# Fitting a nanobody to a bacterial toxin

The binding site on this bacterial toxin posed a mixed chemical problem. Arginines and acidic residues lay among hydrophobic side chains, so a binder had to cover greasy surface without stranding charged groups away from water or a partner. Structures and binding effects alike were computed by a model, not measured.

The target sequence: MDFVEARALWLDEKRLVVPLETTSEERYIMIAQLRGKCWSAVYTYRNDRLRIISVRRSRDKERHRYEDDKR

The starting nanobody (VHH), 120 residues long: QLQLVESGGGLVQPGGSLRLSCEASGFTSSNYDDAWYRQAPGKQRELVAFIFTSGSTDYADSVKGRFTISRDNAKNTVYLQMNSLRPEDTAIYYCAKIVLLSSYDLRFYWGKGTPVTVSS

Computed backbone of the complex, before any changes:
Amino acid sequence: MDFVEARALWLDEKRLVVPLETTSEERYIMIAQLRGKCWSAVYTYRNDRLRIISVRRSRDKERHRYEDDKR
Amino acid sequence: QLQLVESGGGLVQPGGSLRLSCEASGFTSSNYDDAWYRQAPGKQRELVAFIFTSGSTDYADSVKGRFTISRDNAKNTVYLQMNSLRPEDTAIYYCAKIVLLSSYDLRFYWGKGTPVTVSS
């Protein structure tokens, strides 16, 4: 994915954000839809700074979790 | 020092309109996005409308066709025109400038927020 487009993933109001258990830095995985495709982004947000670590197509389990989340 | 001051919030009936303004001072970067976020009681802050560095715009689905983000560079001001307001639009609205340190490393600057209440 083009990282310029990755910023648009946060417009998905139904995005699912899950904290990742890591040793030294809080990371999150966001599962979000953009233009009919489901994407998984790993990022950090701290001190008003957003760092996008990776963005890839969602795996089947991640997509199903996104589709099943109604809240 | 970069300061962002929102104005234009208030109480409005459903179907009404408001125009929010966000005036920036002390800002000199040329590589940034402008955005409006909102935070309803008990919810996380959500991106509502976005202007890329290029000037292209995008919106959350819940506001498409009703909200318009724009900027006036001569006045260092960003606007959010909100039409056909609904009770679910009730929130504190924040403007943000998002400085691109790189395409994947973003620094946020936030305004203090302006409350909008849509009630019958």
């Amino acid at each position: 994915m083009d990282f310029v487009e990755a910023r648009a993933l946060w417009l998905d109001e139904k995005r699912l954000v899950v904290p990742l258990e890591t040793t030294s830095e809080e990371r999150y995985i966001m599962i979000a839809q953009l233009r009919g495709k489901c994407w998984s982004a790993v990022y950090t947000y701290r001190n008003d700074r957003l760092r996008i670590i990776s963005v890839r197509r969602s795996r089947d389990k991640e997509r199903h979790r996104y589709e099943d989340d109604k809240r | 020092q970069l300061q962002l001051v929102e104005s234009g919030g208030g109480l409005v009936q459903p179907g009404g309109s408001l125009r929010l303004s966000c005036e920036a001072s002390g800002f000199t970067s040329s590589n940034y996005d402008d955005a409006w976020y909102r935070q309803a009681p008990g919810k996380q802050r959500e991106l509502v409308a976005f202007i890329f560095t290029s000037g292209s715009t995008d919106y959350a689905d819940s506001v498409k066709g009703r909200f318009t983000i724009s900027r006036d560079n001569a006045k260092n001001t960003v606007y959010l025109q909100m039409n056909s307001l609904r009770p679910e639009d009730t929130a504190i609205y924040y403007c943000a400038k998002i400085v691109l340190l790189s395409s994947y490393d973003l620094r946020f600057y936030w305004g203090k927020g302006t409350p909008v209440t849509v009630s019958s």

Residues are numbered sequentially along each chain, not by an antibody scheme. In the starting model, the nanobody's third binding loop, CDR3, ran alongside target residues 48 to 52, making backbone hydrogen bonds with Asp48, Leu50 and Ile52. Side chains from all three binding loops met the target's helical Arg7, while the framework reached its Trp10, Leu11, Glu13 and Arg15.

At each step, a script made one or two mutations in the incumbent, the best design so far. Every mutated residue belonged to the nanobody.

Step 1. Aspartate went in place of Ser103 and tyrosine in place of Phe108, both in CDR3. The serine had grazed target Phe3, and the phenylalanine had rested against target Tyr45, Asp48 and Leu50. The pair scored below the incumbent and was dropped. Asp103 made fuller contact with Phe3 and Tyr108 kept the old ring's partners, but the nanobody's Asp105 lost touch with target Arg51. A charge beside a hydrophobic ring may have been costly, though neither mutation was tested alone.

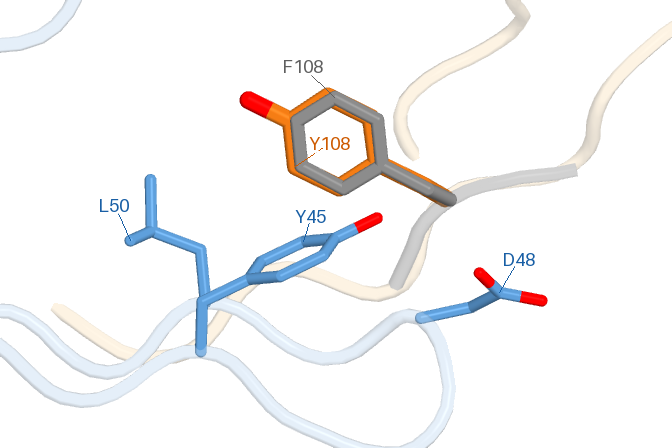
Tyrosine (orange) in place of Phe108 (gray), with target Tyr45, Asp48 and Leu50 in blue. Dashes in these pictures mark polar contacts in a single prediction; the text goes by what most predictions agree on, which may be fewer bonds.

Step 2. CDR3 received leucine in place of both Tyr104 and Arg107. The tyrosine had lain against target Phe3 and Ile52, while the arginine had formed a salt bridge with target Asp48 and a hydrogen bond to its backbone. This design scored far below the incumbent. It could not be placed reliably on the toxin, perhaps because leucine supplied neither a broad ring nor a positive charge.

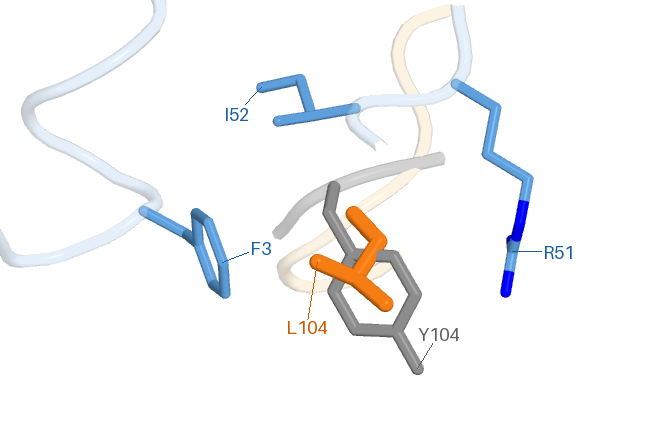
Leucine in place of Tyr104, beside target Phe3, Arg51 and Ile52.

Step 3. This step put tryptophan in place of Phe52 in CDR2 and histidine in place of Leu106 in CDR3. Both old residues had touched target Arg7, and the leucine had also met target Leu50. The score fell below the incumbent's. Trp52 spread across target Val4, Glu5 and Arg7, while His106 hydrogen-bonded to Arg7 but stopped packing against Leu50. The nanobody's Glu46 also lost its salt bridge to target Arg15 and sat near the like-charged target Glu13. A polar ring at a greasy position was one plausible cause.

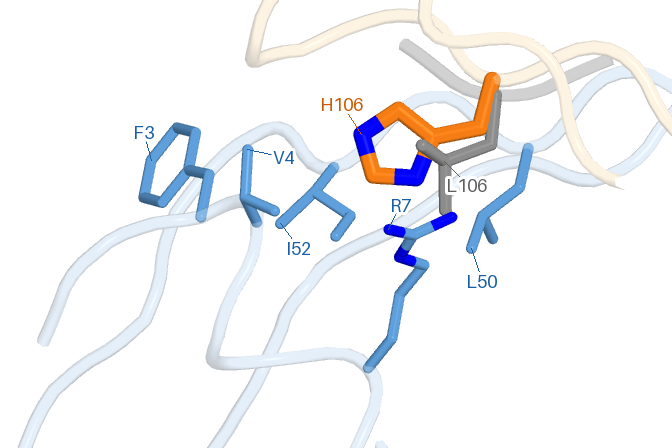
Histidine in place of Leu106, among target Phe3, Val4, Arg7, Leu50 and Ile52.

Step 4. Glutamine was tried in place of Asp33, the CDR1 residue that had formed a salt bridge with target Arg7. It scored far below the incumbent, and no dependable complex emerged. Glutamine can make hydrogen bonds but is longer and uncharged, which suggested that an arginine surrounded by hydrophobic side chains needed its countercharge.

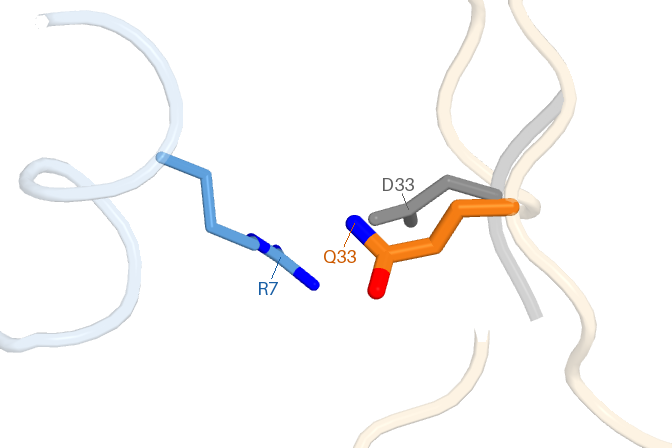
Glutamine in place of Asp33, laid onto the earlier design's pose beside target Arg7.

Step 5. With proline in place of Leu100, a CDR3 residue that had leaned on target Arg7, the design scored below the incumbent. Proline only brushed the arginine. The nanobody's Phe52 lost its packing there too, and its Glu46 again lost the bridge to target Arg15. Proline's short, rigid ring may have shifted how the loop sat.

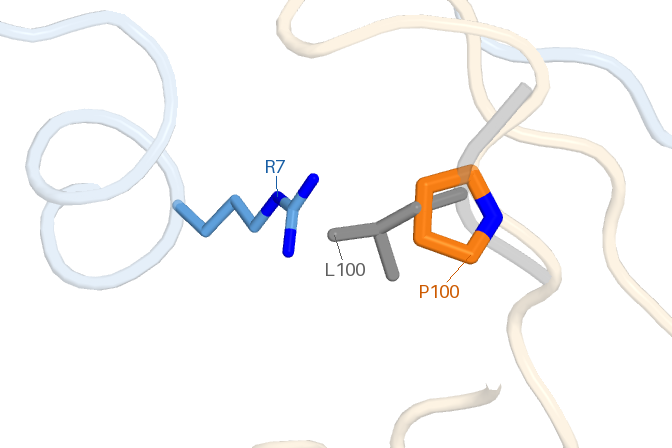
Proline in place of Leu100, next to target Arg7.

Step 6. Next came arginine in place of Tyr104, which had covered target Phe3 and Ile52. The variant landed far below the incumbent, with its position on the toxin uncertain. A flexible, charged side chain was probably a poor substitute for a ring on this hydrophobic patch.

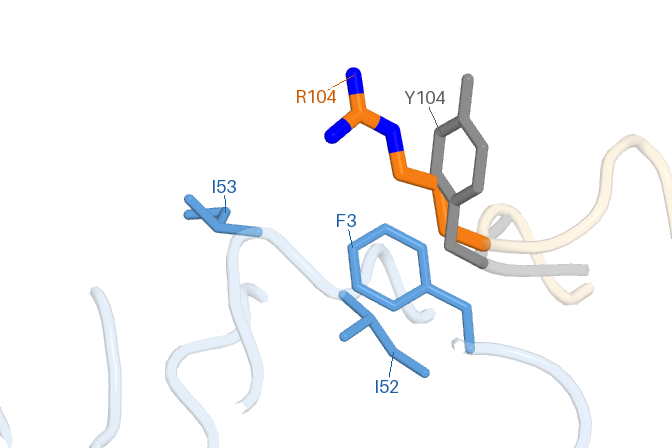
Arginine in place of Tyr104, with target Phe3, Ile52 and Ile53.

Step 7. Isoleucine in place of Leu100 changed the shape of a side chain that had rested on target Arg7. It scored far below the incumbent and gave no trustworthy arrangement. The two residues are equal in size and similarly greasy, so the likely difficulty was isoleucine's branch next to the backbone, which can restrict a loop's conformation.

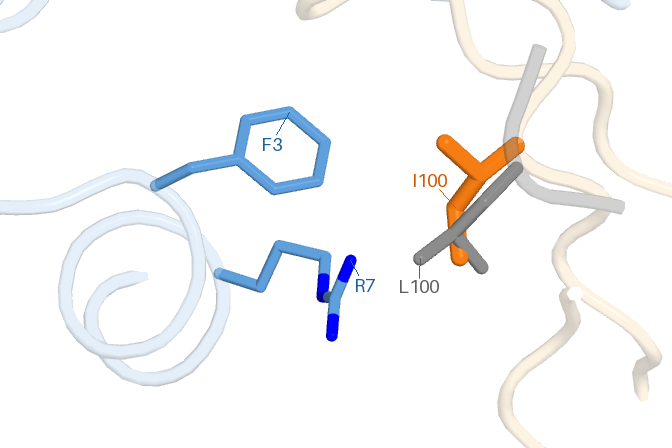
Isoleucine in place of Leu100, near target Arg7.

Step 8. Lysine went in place of both Leu100, a neighbor of target Arg7, and Arg107, the salt-bridge partner of target Asp48. Together they scored far below the incumbent, leaving no reliable contacts to inspect. Lys100 may have repelled Arg7, and Lys107 kept the charge but lacked arginine's spread of hydrogen-bond donors. Either could have mattered.

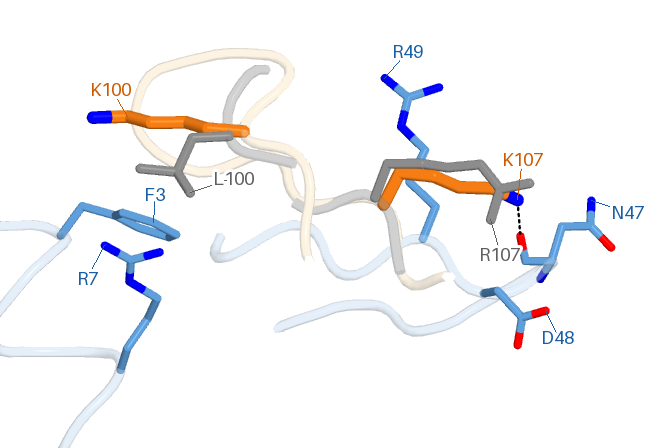
Lysines in place of Leu100 and Arg107, with target Phe3, Arg7, Asn47, Asp48 and Arg49.

Step 9. CDR2 took tyrosine in place of Asp58, which had touched Leu11 on the target's helix. The result was far below the incumbent, and the model could not settle on a complex. Although a ring can pair well with leucine, this one may have been too bulky for the space.

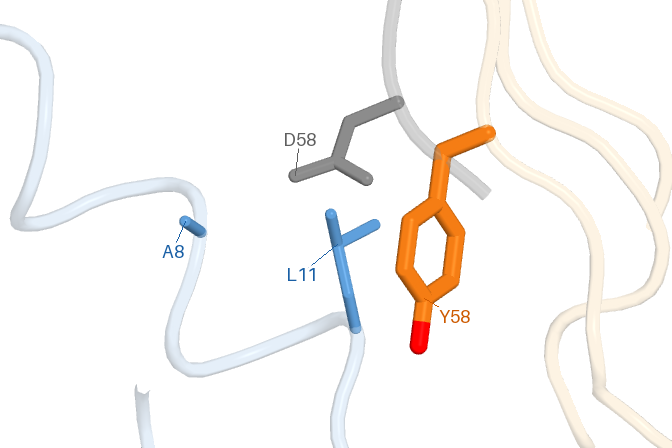
Tyrosine in place of Asp58, beside target Ala8 and Leu11.

Step 10. Asparagine was put in place of Ser103, which had made only glancing contact with target Phe3. It scored about level with the incumbent, which was retained. Like aspartate in step 1, asparagine lay more fully against Phe3, but that extra contact brought no evident benefit.

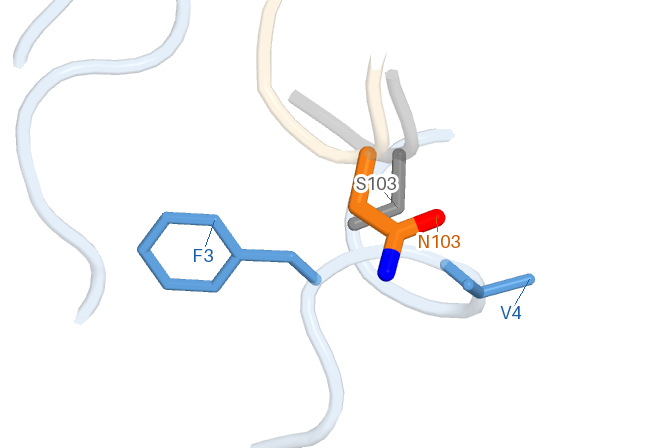
Asparagine in place of Ser103, near target Phe3 and Val4.

Step 11. The mutation here was valine in place of Phe52, whose ring had flanked target Arg7. The score dropped far below the incumbent's, and the predicted placement was unreliable. Step 5 had lost that same contact at less cost, so the small, branched valine may also have left a gap or disturbed CDR2.

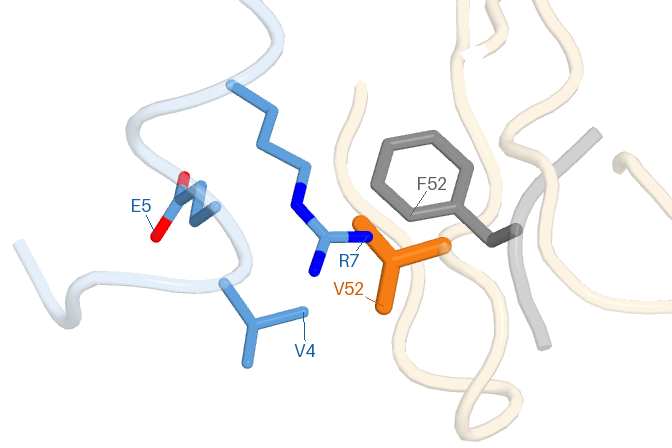
Valine in place of Phe52, with target Val4, Glu5 and Arg7.

Step 12. Valine in place of Leu100 again altered the CDR3 contact with target Arg7. This design scored far below the incumbent, without a credible bound structure. Valine shares isoleucine's branch beside the backbone, strengthening the inference that shape mattered here as well as hydrophobicity.

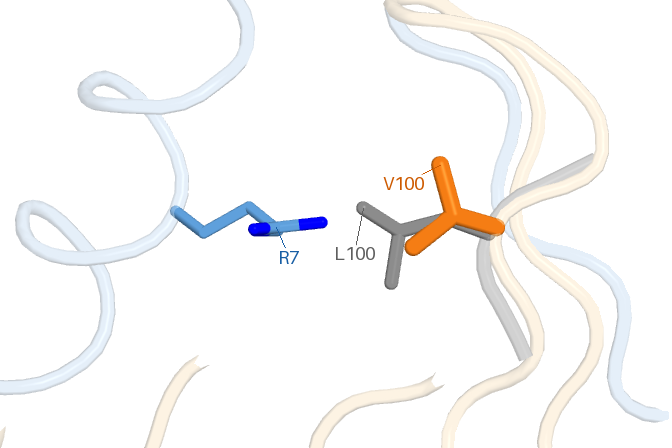
Valine in place of Leu100, beside target Arg7.

Step 13. Glutamine went in place of Asp105, a CDR3 residue that had formed a salt bridge with target Arg49 and touched target Arg51. It came in far below the incumbent, and its contacts could not be assigned with confidence. The two arginines on that strand probably favored a negative charge nearby.

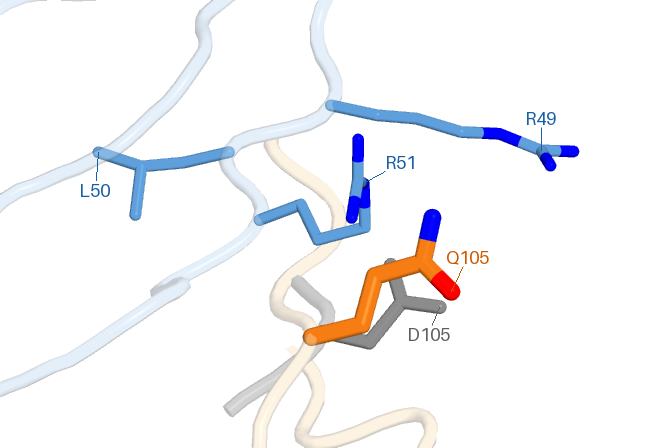
Glutamine in place of Asp105, alongside target Arg49, Leu50 and Arg51.

Step 14. This variant combined glutamine in place of Leu100, which had met target Arg7, with lysine in place of Asp105, which had faced target Arg49 and Arg51. It scored far below the incumbent and found no convincing fit. Repulsion between lysine and the strand's arginines was a likely contributor, though the polar residue at 100 could also have hurt.

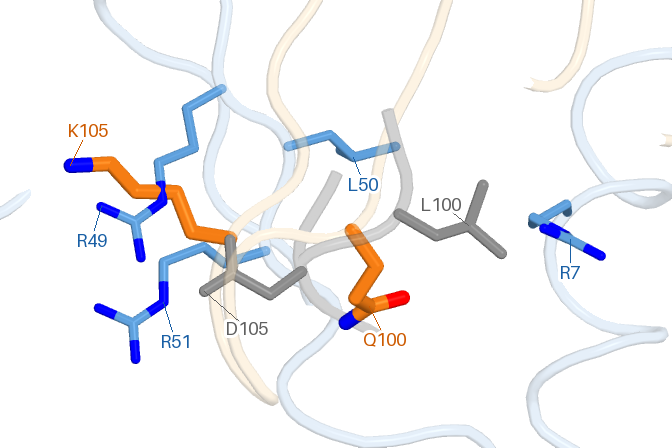
Glutamine in place of Leu100 and lysine in place of Asp105, laid onto the earlier design's pose with target Arg7, Arg49, Leu50 and Arg51.

Step 15. Valine in place of Ser103, at the fringe of target Phe3, accompanied leucine in place of Arg107, the partner of target Asp48. Their score was far below the incumbent's, and the binding geometry was unresolved. Leu107 had also appeared in step 2, which cast suspicion on the loss of the arginine without isolating it.

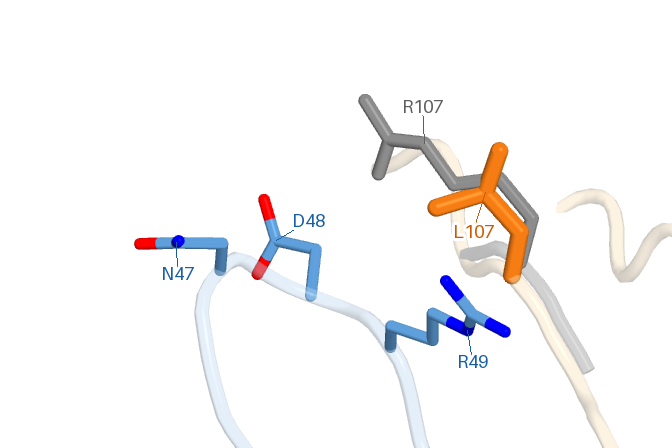
Leucine in place of Arg107, near target Asn47, Asp48 and Arg49.

Step 16. Phenylalanine went in place of Leu106 and glutamate in place of Arg107. The leucine had sat against target Arg7 and Leu50, and the arginine had paired with target Asp48. The combination scored far below the incumbent. No secure placement was found, possibly because Glu107 turned attraction to Asp48 into repulsion.

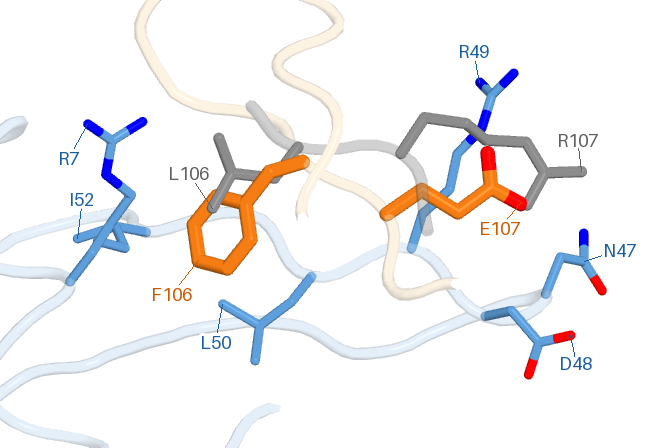
Phenylalanine in place of Leu106 and glutamate in place of Arg107, with target residues including Arg7, Asp48, Leu50 and Ile52.

Step 17. CDR3 received tyrosine in place of Leu101 and glutamate in place of Asp105. Both old residues had engaged target Arg49, the leucine by packing and the aspartate by charge. The design finished far below the incumbent, with no well-defined complex. Since the negative charge survived, glutamate's extra length or tyrosine's bulk may have been responsible.

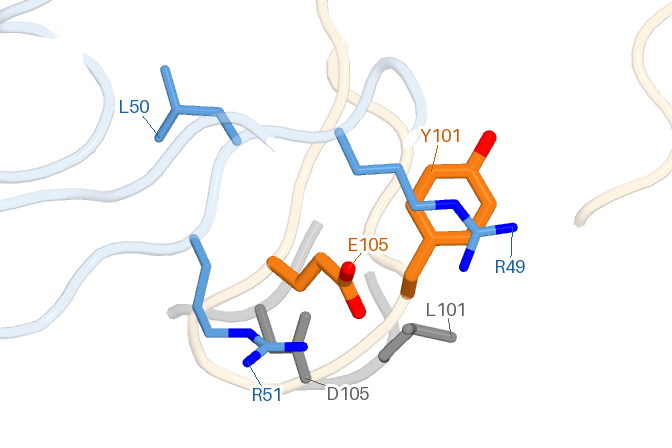
Tyrosine in place of Leu101 and glutamate in place of Asp105, beside target Arg49, Leu50 and Arg51.

Step 18. Phenylalanine was tried alone in place of Leu106, which had contacted target Arg7 and Leu50. It scored above the incumbent and replaced it. The ring kept both contacts and reached target Val4 and Ile52 too, while the backbone hydrogen bond to Leu50 held. The nanobody's Leu100 shifted from Arg7 to Val4, and its Phe52 eased away from Arg7. The larger hydrophobic side chain probably filled the space between helix and strand more completely. This also pointed to Glu107 as the problem in step 16.

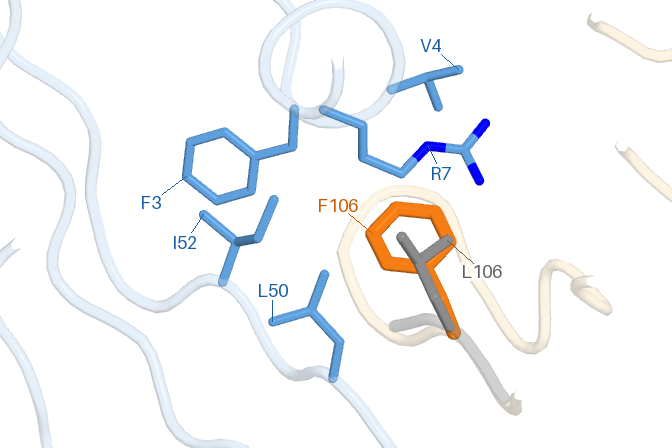
Phenylalanine in place of Leu106, among target Phe3, Val4, Arg7, Leu50 and Ile52.

Step 19. With Phe106 carried forward, tryptophan went in place of Phe52 and histidine in place of Phe108. Phe52 by then only skimmed target Val4 and Arg7, while Phe108 lay against target Tyr45, Asp48 and Leu50. The pair scored above the incumbent, and both mutations were kept. Trp52 covered target Val4, Glu5, Arg7 and Ala8, and His108 preserved the old contacts, including the backbone hydrogen bond to Asp48. Wider coverage of the helix was a plausible reason, but neither mutation could be credited alone.

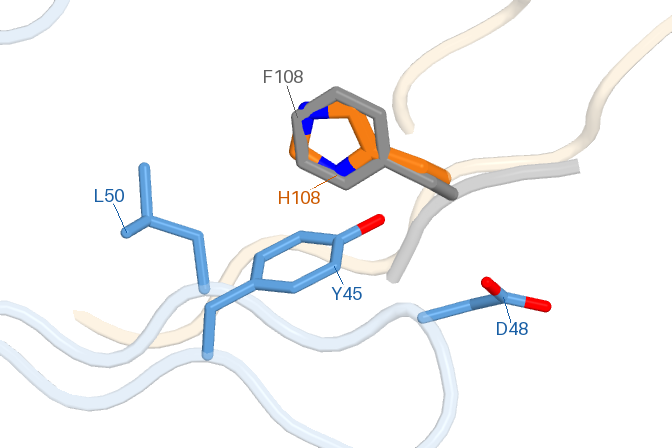
Histidine in place of Phe108, with target Tyr45, Asp48 and Leu50.

The best design overall carried Trp52, Phe106 and His108. It scored far above the starting nanobody, and its interface was predicted with confidence.

Its sequence: QLQLVESGGGLVQPGGSLRLSCEASGFTSSNYDDAWYRQAPGKQRELVAFIWTSGSTDYADSVKGRFTISRDNAKNTVYLQMNSLRPEDTAIYYCAKIVLLSSYDFRHYWGKGTPVTVSS

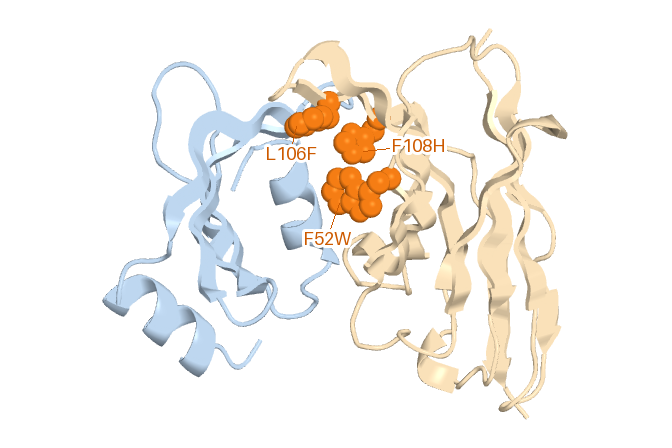
The final complex, with the target in pale blue, the nanobody in pale orange and the side chains that differ from the start as orange spheres.

The predictions favored a binder whose CDR3 backbone, at positions 104, 106 and 108, hydrogen-bonded to target Ile52, Leu50 and Asp48, with a ring at each position. Tyr104 covered target Phe3, and Phe106 spanned helix and strand, giving the only gain traced to a single mutation. Position 108 made the same contacts with phenylalanine, tyrosine or histidine. Against the helix, the favored residues were a large aromatic at 52 and leucine at 100.

They also favored short acidic side chains opposite the target's arginines, with the nanobody's Asp33 meeting Arg7 and its Asp105 meeting Arg49. Arginine looked safest at 107, although it was never changed alone and ended up resting against target Asp48 and Arg49 without its original salt bridge. Framework contacts went untested, including Glu46 with target Arg15, Leu47 with target Trp10 and Leu11, and Trp110 with target Tyr45 and Asp48.

The clearest changes to avoid, by these predictions, were neutral glutamine at 33 or 105, arginine at 104, valine at 52, tyrosine at 58, and isoleucine, valine or proline at 100. Reversing the charge at 105 or 107 also looked unfavorable. Overall, the model preferred fuller aromatic packing around the target's Val4 and Arg7, with the nanobody's charged residues left in place.